The target is a bacterial Sel1 repeat family protein: MLSEGMTLDAFLESLSASEPPALPPPLRALWFDAKGDWNAAHKCVDDKADPESMWVHAYLHRREGDLSNAAYWYRRAQREPYKGALEDEWREIAGALLSQAAP

The starting design is a nanobody, numbered sequentially rather than by an antibody scheme: EVQLVESGGGLVQPGGSLRLSCAASGFTISNNVMGWFRQAPGQEREFVAWIFGIIGYEYYSDSAKGRFTISRDNAKNTVYLQMNSLKPEDTGVYFCAKQEGPGGDPADPVSWGQGTQVTVSS

Structure prediction before any mutation:
Amino acid sequence: MLSEGMTLDAFLESLSASEPPALPPPLRALWFDAKGDWNAAHKCVDDKADPESMWVHAYLHRREGDLSNAAYWYRRAQREPYKGALEDEWREIAGALLSQAAP
Amino acid sequence: EVQLVESGGGLVQPGGSLRLSCAASGFTISNNVMGWFRQAPGQEREFVAWIFGIIGYEYYSDSAKGRFTISRDNAKNTVYLQMNSLKPEDTGVYFCAKQEGPGGDPADPVSWGQGTQVTVSS
């Protein structure tokens, strides 16, 4: 049975709207980041302790160039620092989170 | 100050191609949602395409899908629209756009260029 959650294509298409769809915090953060609103993205995950939100949190600090803070959050998320392009990490996180969104 | 300068318009036969350019100054296109709109005489401006600079995602109107491609050159701070298989109904003034406002809402005010005329002969 295919997941009943949002697909990556549907998530990307939602970027054309003025407001995000109903999303858990890590996905909502990615939505705002893609729109160029780093502060709104960071606020979505700033106080979250789940590994998915911490992964997004690390990504956001890598995007702003704060690599030591990013390393802290990667470690908290139990992940190695991502070495690829920021765009590739964004898509990887979004894909992973959306594949898990139907629990 | 934000400035957007379009070029590359012209007269083309149906089925032909054009490539439009939008040179941006006053901001960095890679951090922004950039796009194209068009306006035929007596019509409202209509959305053609967006590119979401942070992630490189391209979003197209139904009329543009499969025929037009938005792209960018961040080093030149320039956005492009490659238009193929042009039809008379594509005739209009094409405007480069930068989304403004929180969340990058397409309905929020945008910064506009002065436009470049595209005429597909009939």

Every structure and outcome here is computed, and none comes from a binding measurement.

CDR2 makes most of the starting interface. Binder F52 rests on target L15, I54 on target R63, I55 on target A34 and W90, Y57 on target L12, and Y59 on target S16. In CDR3, the G103 backbone hydrogen-bonds to target K35, and D105 lies against target S18.

## Candidate 1: position 59

Were the binder to take on Y59→A, predicted binding would be about the same. The tyrosine leans on target S16, which alanine only grazes, so the ring seems to contribute little. The starting design remains the running best.

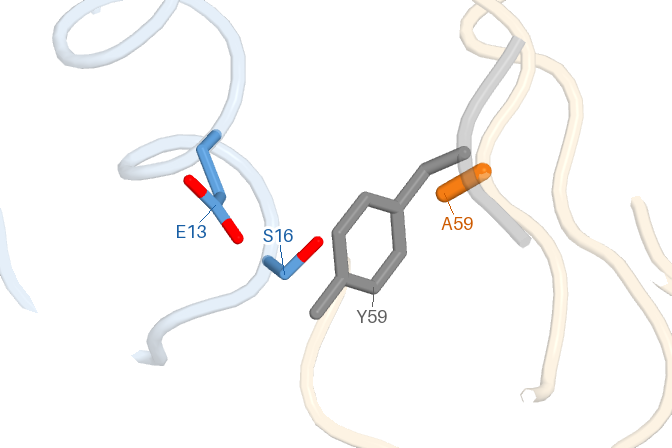
Y59→A near target E13 and S16, with the old side chain gray, the new one orange and target residues blue. Dashes in these pictures mark polar contacts in a single prediction; the discussion ignores those that don't recur across predictions.

## Candidate 2: positions 57 and 59

Consider Y57→R with Y59→G, which greatly worsens predicted binding. Both tyrosines are lost from their places on target L12 and S16, and the model cannot place the binder reliably. This pairing does not separate the two effects, and neither mutation is kept.

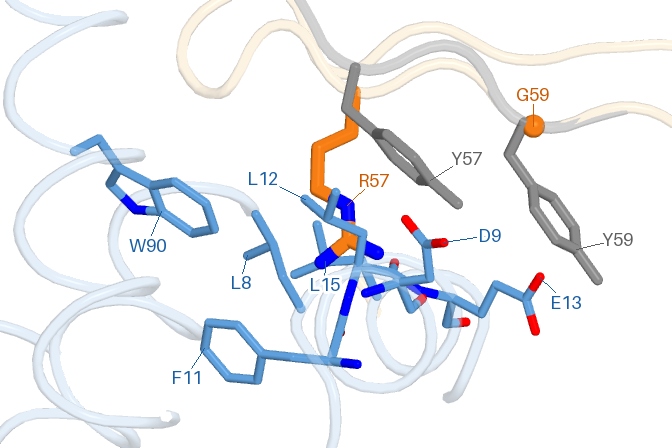
Y57→R and Y59→G, overlaid on the earlier pose near target L12, E13 and L15.

## Candidate 3: positions 55 and 104

Per the model, I55→D with G104→Y probably lowers affinity sharply, leaving no dependable complex. Binder I55 sits against target A34 and W90, while G104 only brushes target K35. A charge on that nonpolar patch is a plausible cost, though the bulky tyrosine could also interfere. Both are dropped.

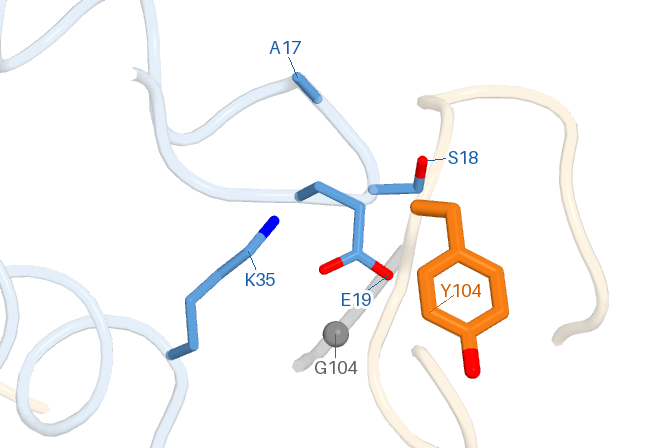
G104→Y, overlaid on the earlier pose near target S18, E19 and K35.

## Candidate 4: position 31

The sequence containing N31→D is predicted to bind about as tightly as the running best. This CDR1 residue trades a faint contact with target G36 for a salt bridge to target R63. The cost of stripping water from the charges may offset their attraction. N31 stays.

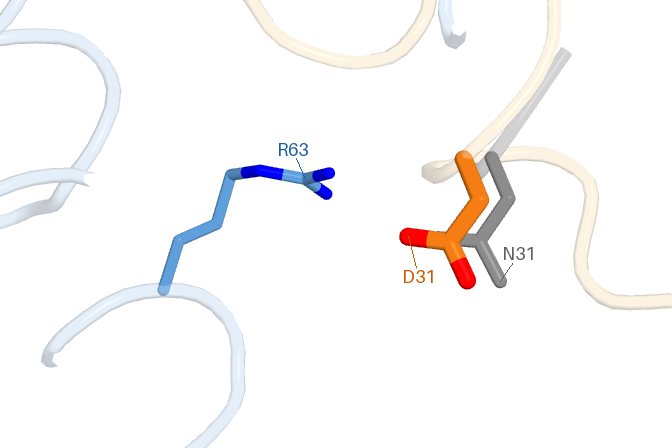
N31→D beside target R63.

## Candidate 5: position 57

In the binder's CDR2, Y57→Q greatly weakens predicted binding. Tyrosine offers target L12 a broad aromatic face, and with glutamine no convincing arrangement emerges. A flexible polar side chain is presumably a poor partner for leucine, and Y57 stays.

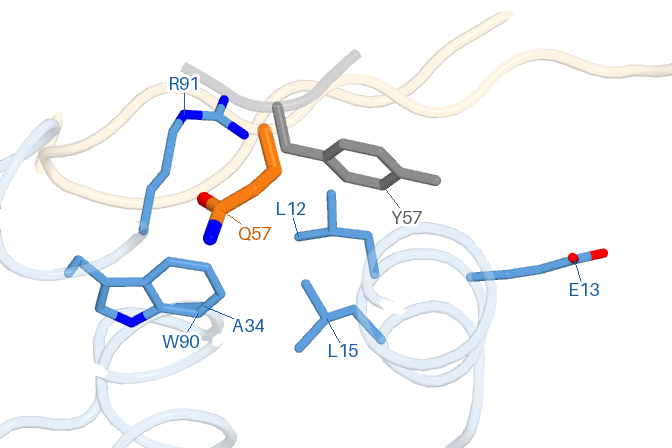
Y57→Q near target L12, E13 and L15.

## Candidate 6: position 54

Flagging I54→V: predicted tighter than the running best. Valine keeps the contact with target R63 and adds target D33 and A34, suggesting that the shorter branched side chain seats more closely. In CDR3, a hydrogen bond from Q99 to target K35 replaces the one from the G103 backbone. V54 is carried forward.

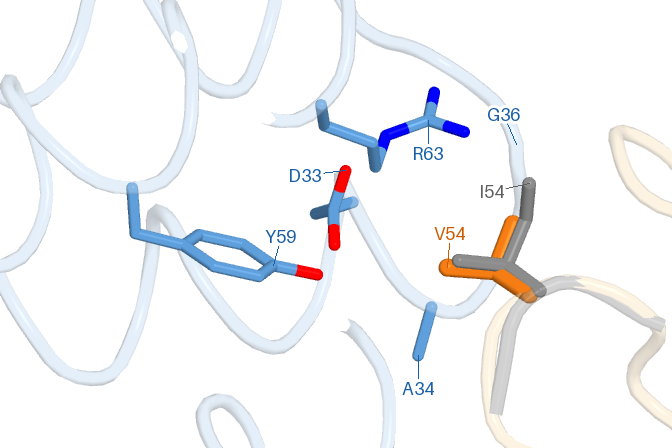
I54→V among target D33, A34 and R63.

## Candidate 7: position 102

Were the binder to take on P102→S, the result would be a large predicted loss of binding. The CDR3 proline lies against target F32 and D37. The serine variant has no trustworthy placement, so contacts cannot explain the loss. It is set aside.

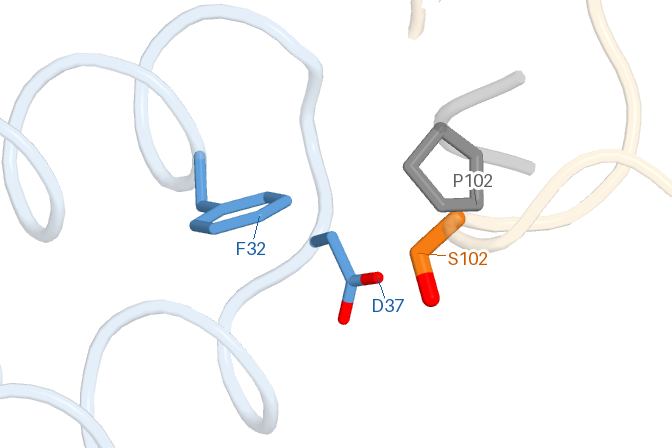
P102→S, overlaid on the earlier pose near target F32 and D37.

## Candidate 8: positions 56 and 108

Consider G56→N with D108→S, which improves predicted binding. Binder position 56 shifts from grazing target E87 to grazing target R91, and position 108 has no lasting target contact either way. These contacts explain little, and neither mutation can be credited alone. Both join the running best.

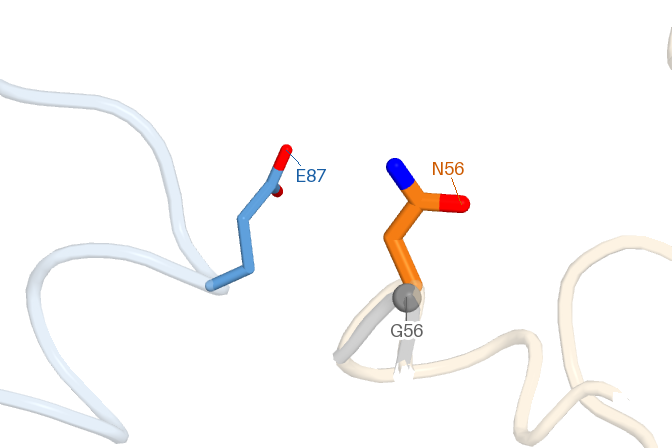
G56→N near target E87.

## Candidate 9: positions 33 and 57

Per the model, V33→P with Y57→N probably lowers affinity severely. Binder V33 contacts target K35 and Y57 covers target L12, but the variant finds no clear binding position. Losing the ring may be enough, and proline could also distort CDR1. Neither is kept.

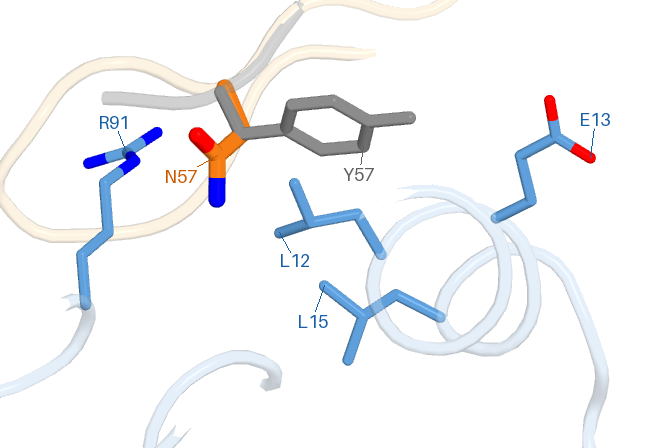
Y57→N, overlaid on the earlier pose near target L12, E13 and L15.

## Candidate 10: positions 57 and 102

The sequence containing Y57→W and P102→R is predicted to bind far more loosely. The original residues meet target L12 and F32 respectively, and the new complex is too uncertain to read. Tryptophan may be too bulky, or arginine ill suited to a nonpolar neighbor. The pair is discarded.

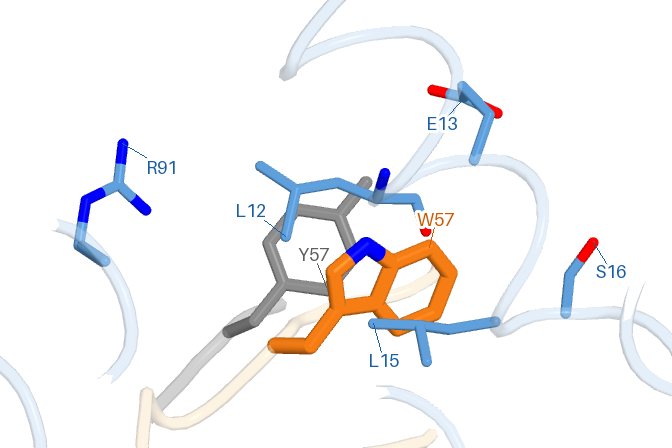
Y57→W near target L12, L15 and S16.

## Candidate 11: positions 31 and 54

Across the binder's CDR1 and CDR2, N31→D with V54→I weakens predicted binding. N31 skims target G36 and R63, whereas aspartate skims only G36 and forms no salt bridge here. Isoleucine, like valine, meets target D33, A34 and R63. The contacts reveal little, but the earlier single mutations point to position 54. Neither is adopted.

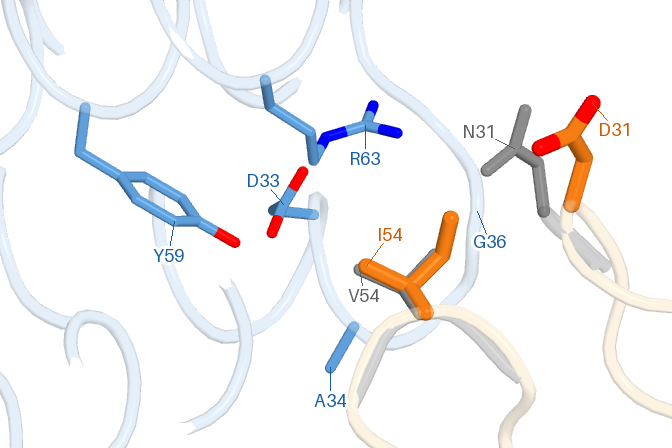
V54→I and N31→D near target D33, A34, G36 and R63.

## Candidate 12: position 102

Flagging P102→W: probably indistinguishable from the running best in predicted binding. Proline now rests only on target F32, while tryptophan also reaches target E19, P20 and W31. The wider footprint brings no computed gain, so the running best stands.

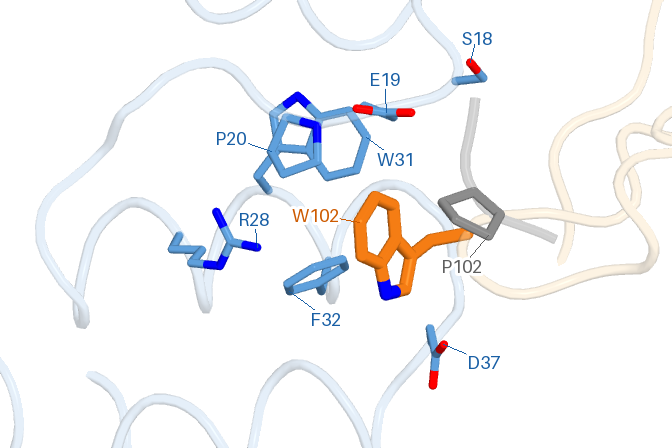
P102→W near target E19, P20, W31 and F32.

## Candidate 13: positions 54 and 56

Were the binder to take on V54→I and N56→G, predicted binding would fall steeply. Isoleucine keeps target D33 and R63 but loses A34, and glycine brushes target E87 as well as R91. The fall comes despite a new salt bridge from binder framework R72 to target E87. This rejected candidate is the starting design plus D108→S, suggesting that the two CDR2 mutations together carry much of the gain so far.

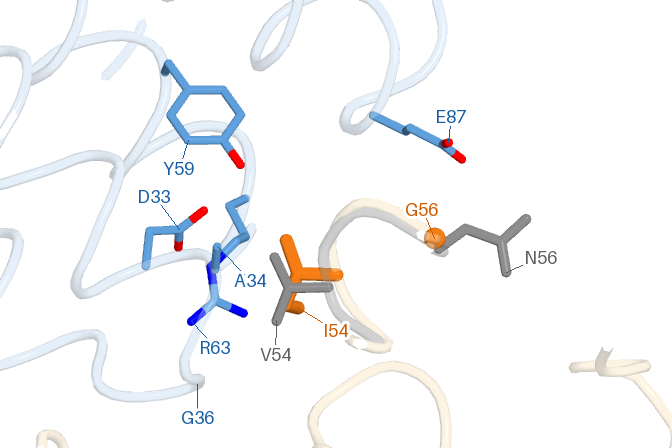
V54→I and N56→G near target D33, A34, R63 and E87.

## Candidate 14: position 57

Consider Y57→R alone, which greatly worsens predicted binding. With a long charged side chain replacing the ring on target L12, no credible complex forms. This mutation alone could account for the loss in candidate 2. Y57 stays.

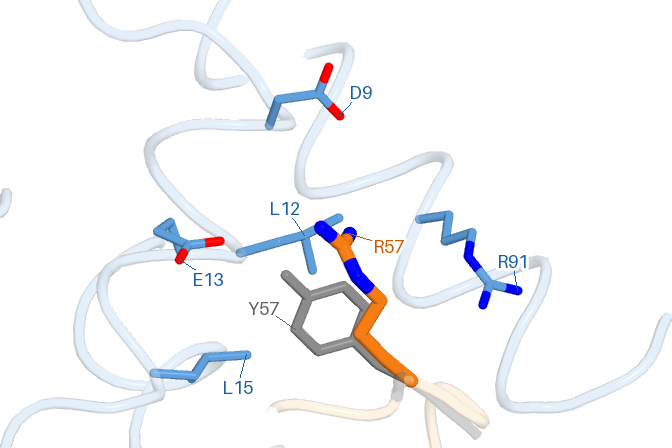
Y57→R near target D9, L12 and E13.

## Candidate 15: positions 57 and 102

Per the model, Y57→R with P102→A probably lowers affinity drastically. The side chains facing target L12 and F32 both change, and the binder's placement becomes unreliable. Because the arginine does this alone, the pair says little about alanine. Both are dropped.

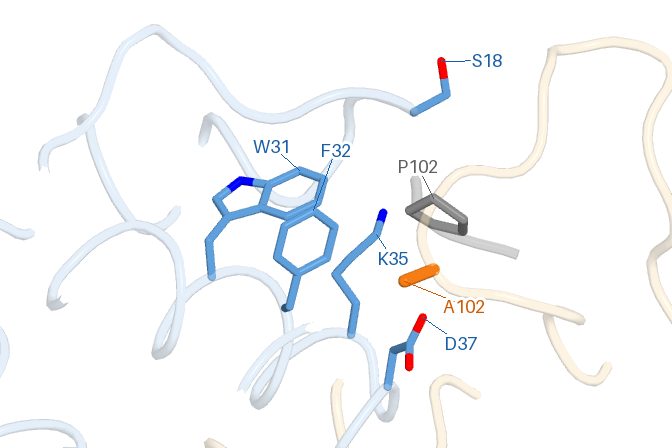
P102→A near target F32, K35 and D37.

## Candidate 16: positions 34 and 102

The sequence containing M34→V and P102→S is predicted to bind more tightly and becomes the running best. Serine keeps proline's contact with target F32 and adds a hydrogen bond to target D37, a natural partner for a hydroxyl. Binder R72 also gains a salt bridge to target E87.

Binder position 34 makes no persistent target contact before or after, so any effect is probably indirect, perhaps through loop support. Serine fares badly in candidate 7, but that sequence lacks N56 and S108 as well as V34, so the reversal cannot be assigned to valine alone.

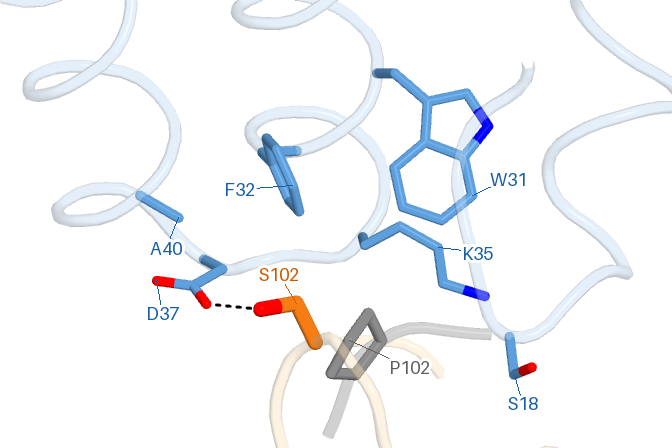
P102→S near target F32, D37 and A40.

## Candidate 17: position 55

In the binder's CDR2, I55→H greatly weakens predicted binding. Isoleucine nestles against target A34 and W90, with its backbone hydrogen-bonded to target R91. Histidine yields no well-defined complex, plausibly because a polar ring fits this nonpolar patch poorly. I55 stays.

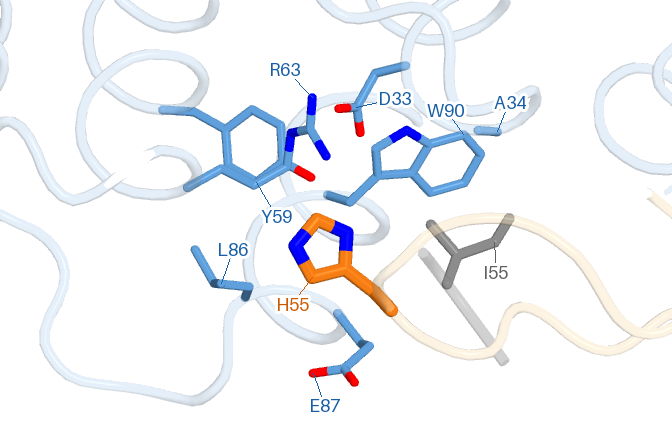
I55→H near target A34, E87 and W90.

## The resulting design

The overall best is candidate 16, which carries M34→V, I54→V, G56→N, P102→S and D108→S. It has a confidently modelled interface and is predicted to bind far better than the start.

Its sequence is: EVQLVESGGGLVQPGGSLRLSCAASGFTISNNVVGWFRQAPGQEREFVAWIFGVINYEYYSDSAKGRFTISRDNAKNTVYLQMNSLKPEDTGVYFCAKQEGSGGDPASPVSWGQGTQVTVSS

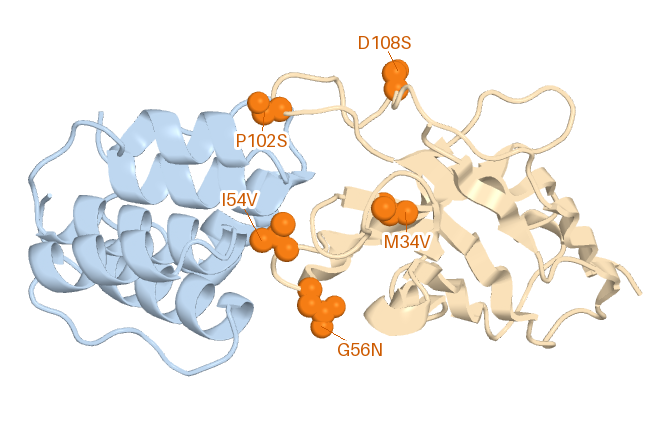
The final complex, with the target pale blue, the binder pale orange and the mutated side chains as orange spheres.

The predictions favor a largely hydrophobic CDR2: tyrosine at 57 against target L12, isoleucine at 55 against target A34 and W90, and the compact valine at 54 against target D33, A34 and R63. Binder F52 on target L15 and P106 on target S18 add packing, though neither is tested.

Around that core, the favored design makes polar links from binder N31 to target R63, Q99 to target K35, R72 to target E87, and S102 to target D37. Serine at 102 is favored only in the sequence that also has V34, N56 and S108, so these are best kept together.

The predictions disfavor replacing binder Y57, putting polar or charged side chains at 55, and restoring isoleucine at 54. Binder position 59 appears to tolerate alanine, while neither an acid at 31 nor a large aromatic at 102 offers a predicted gain.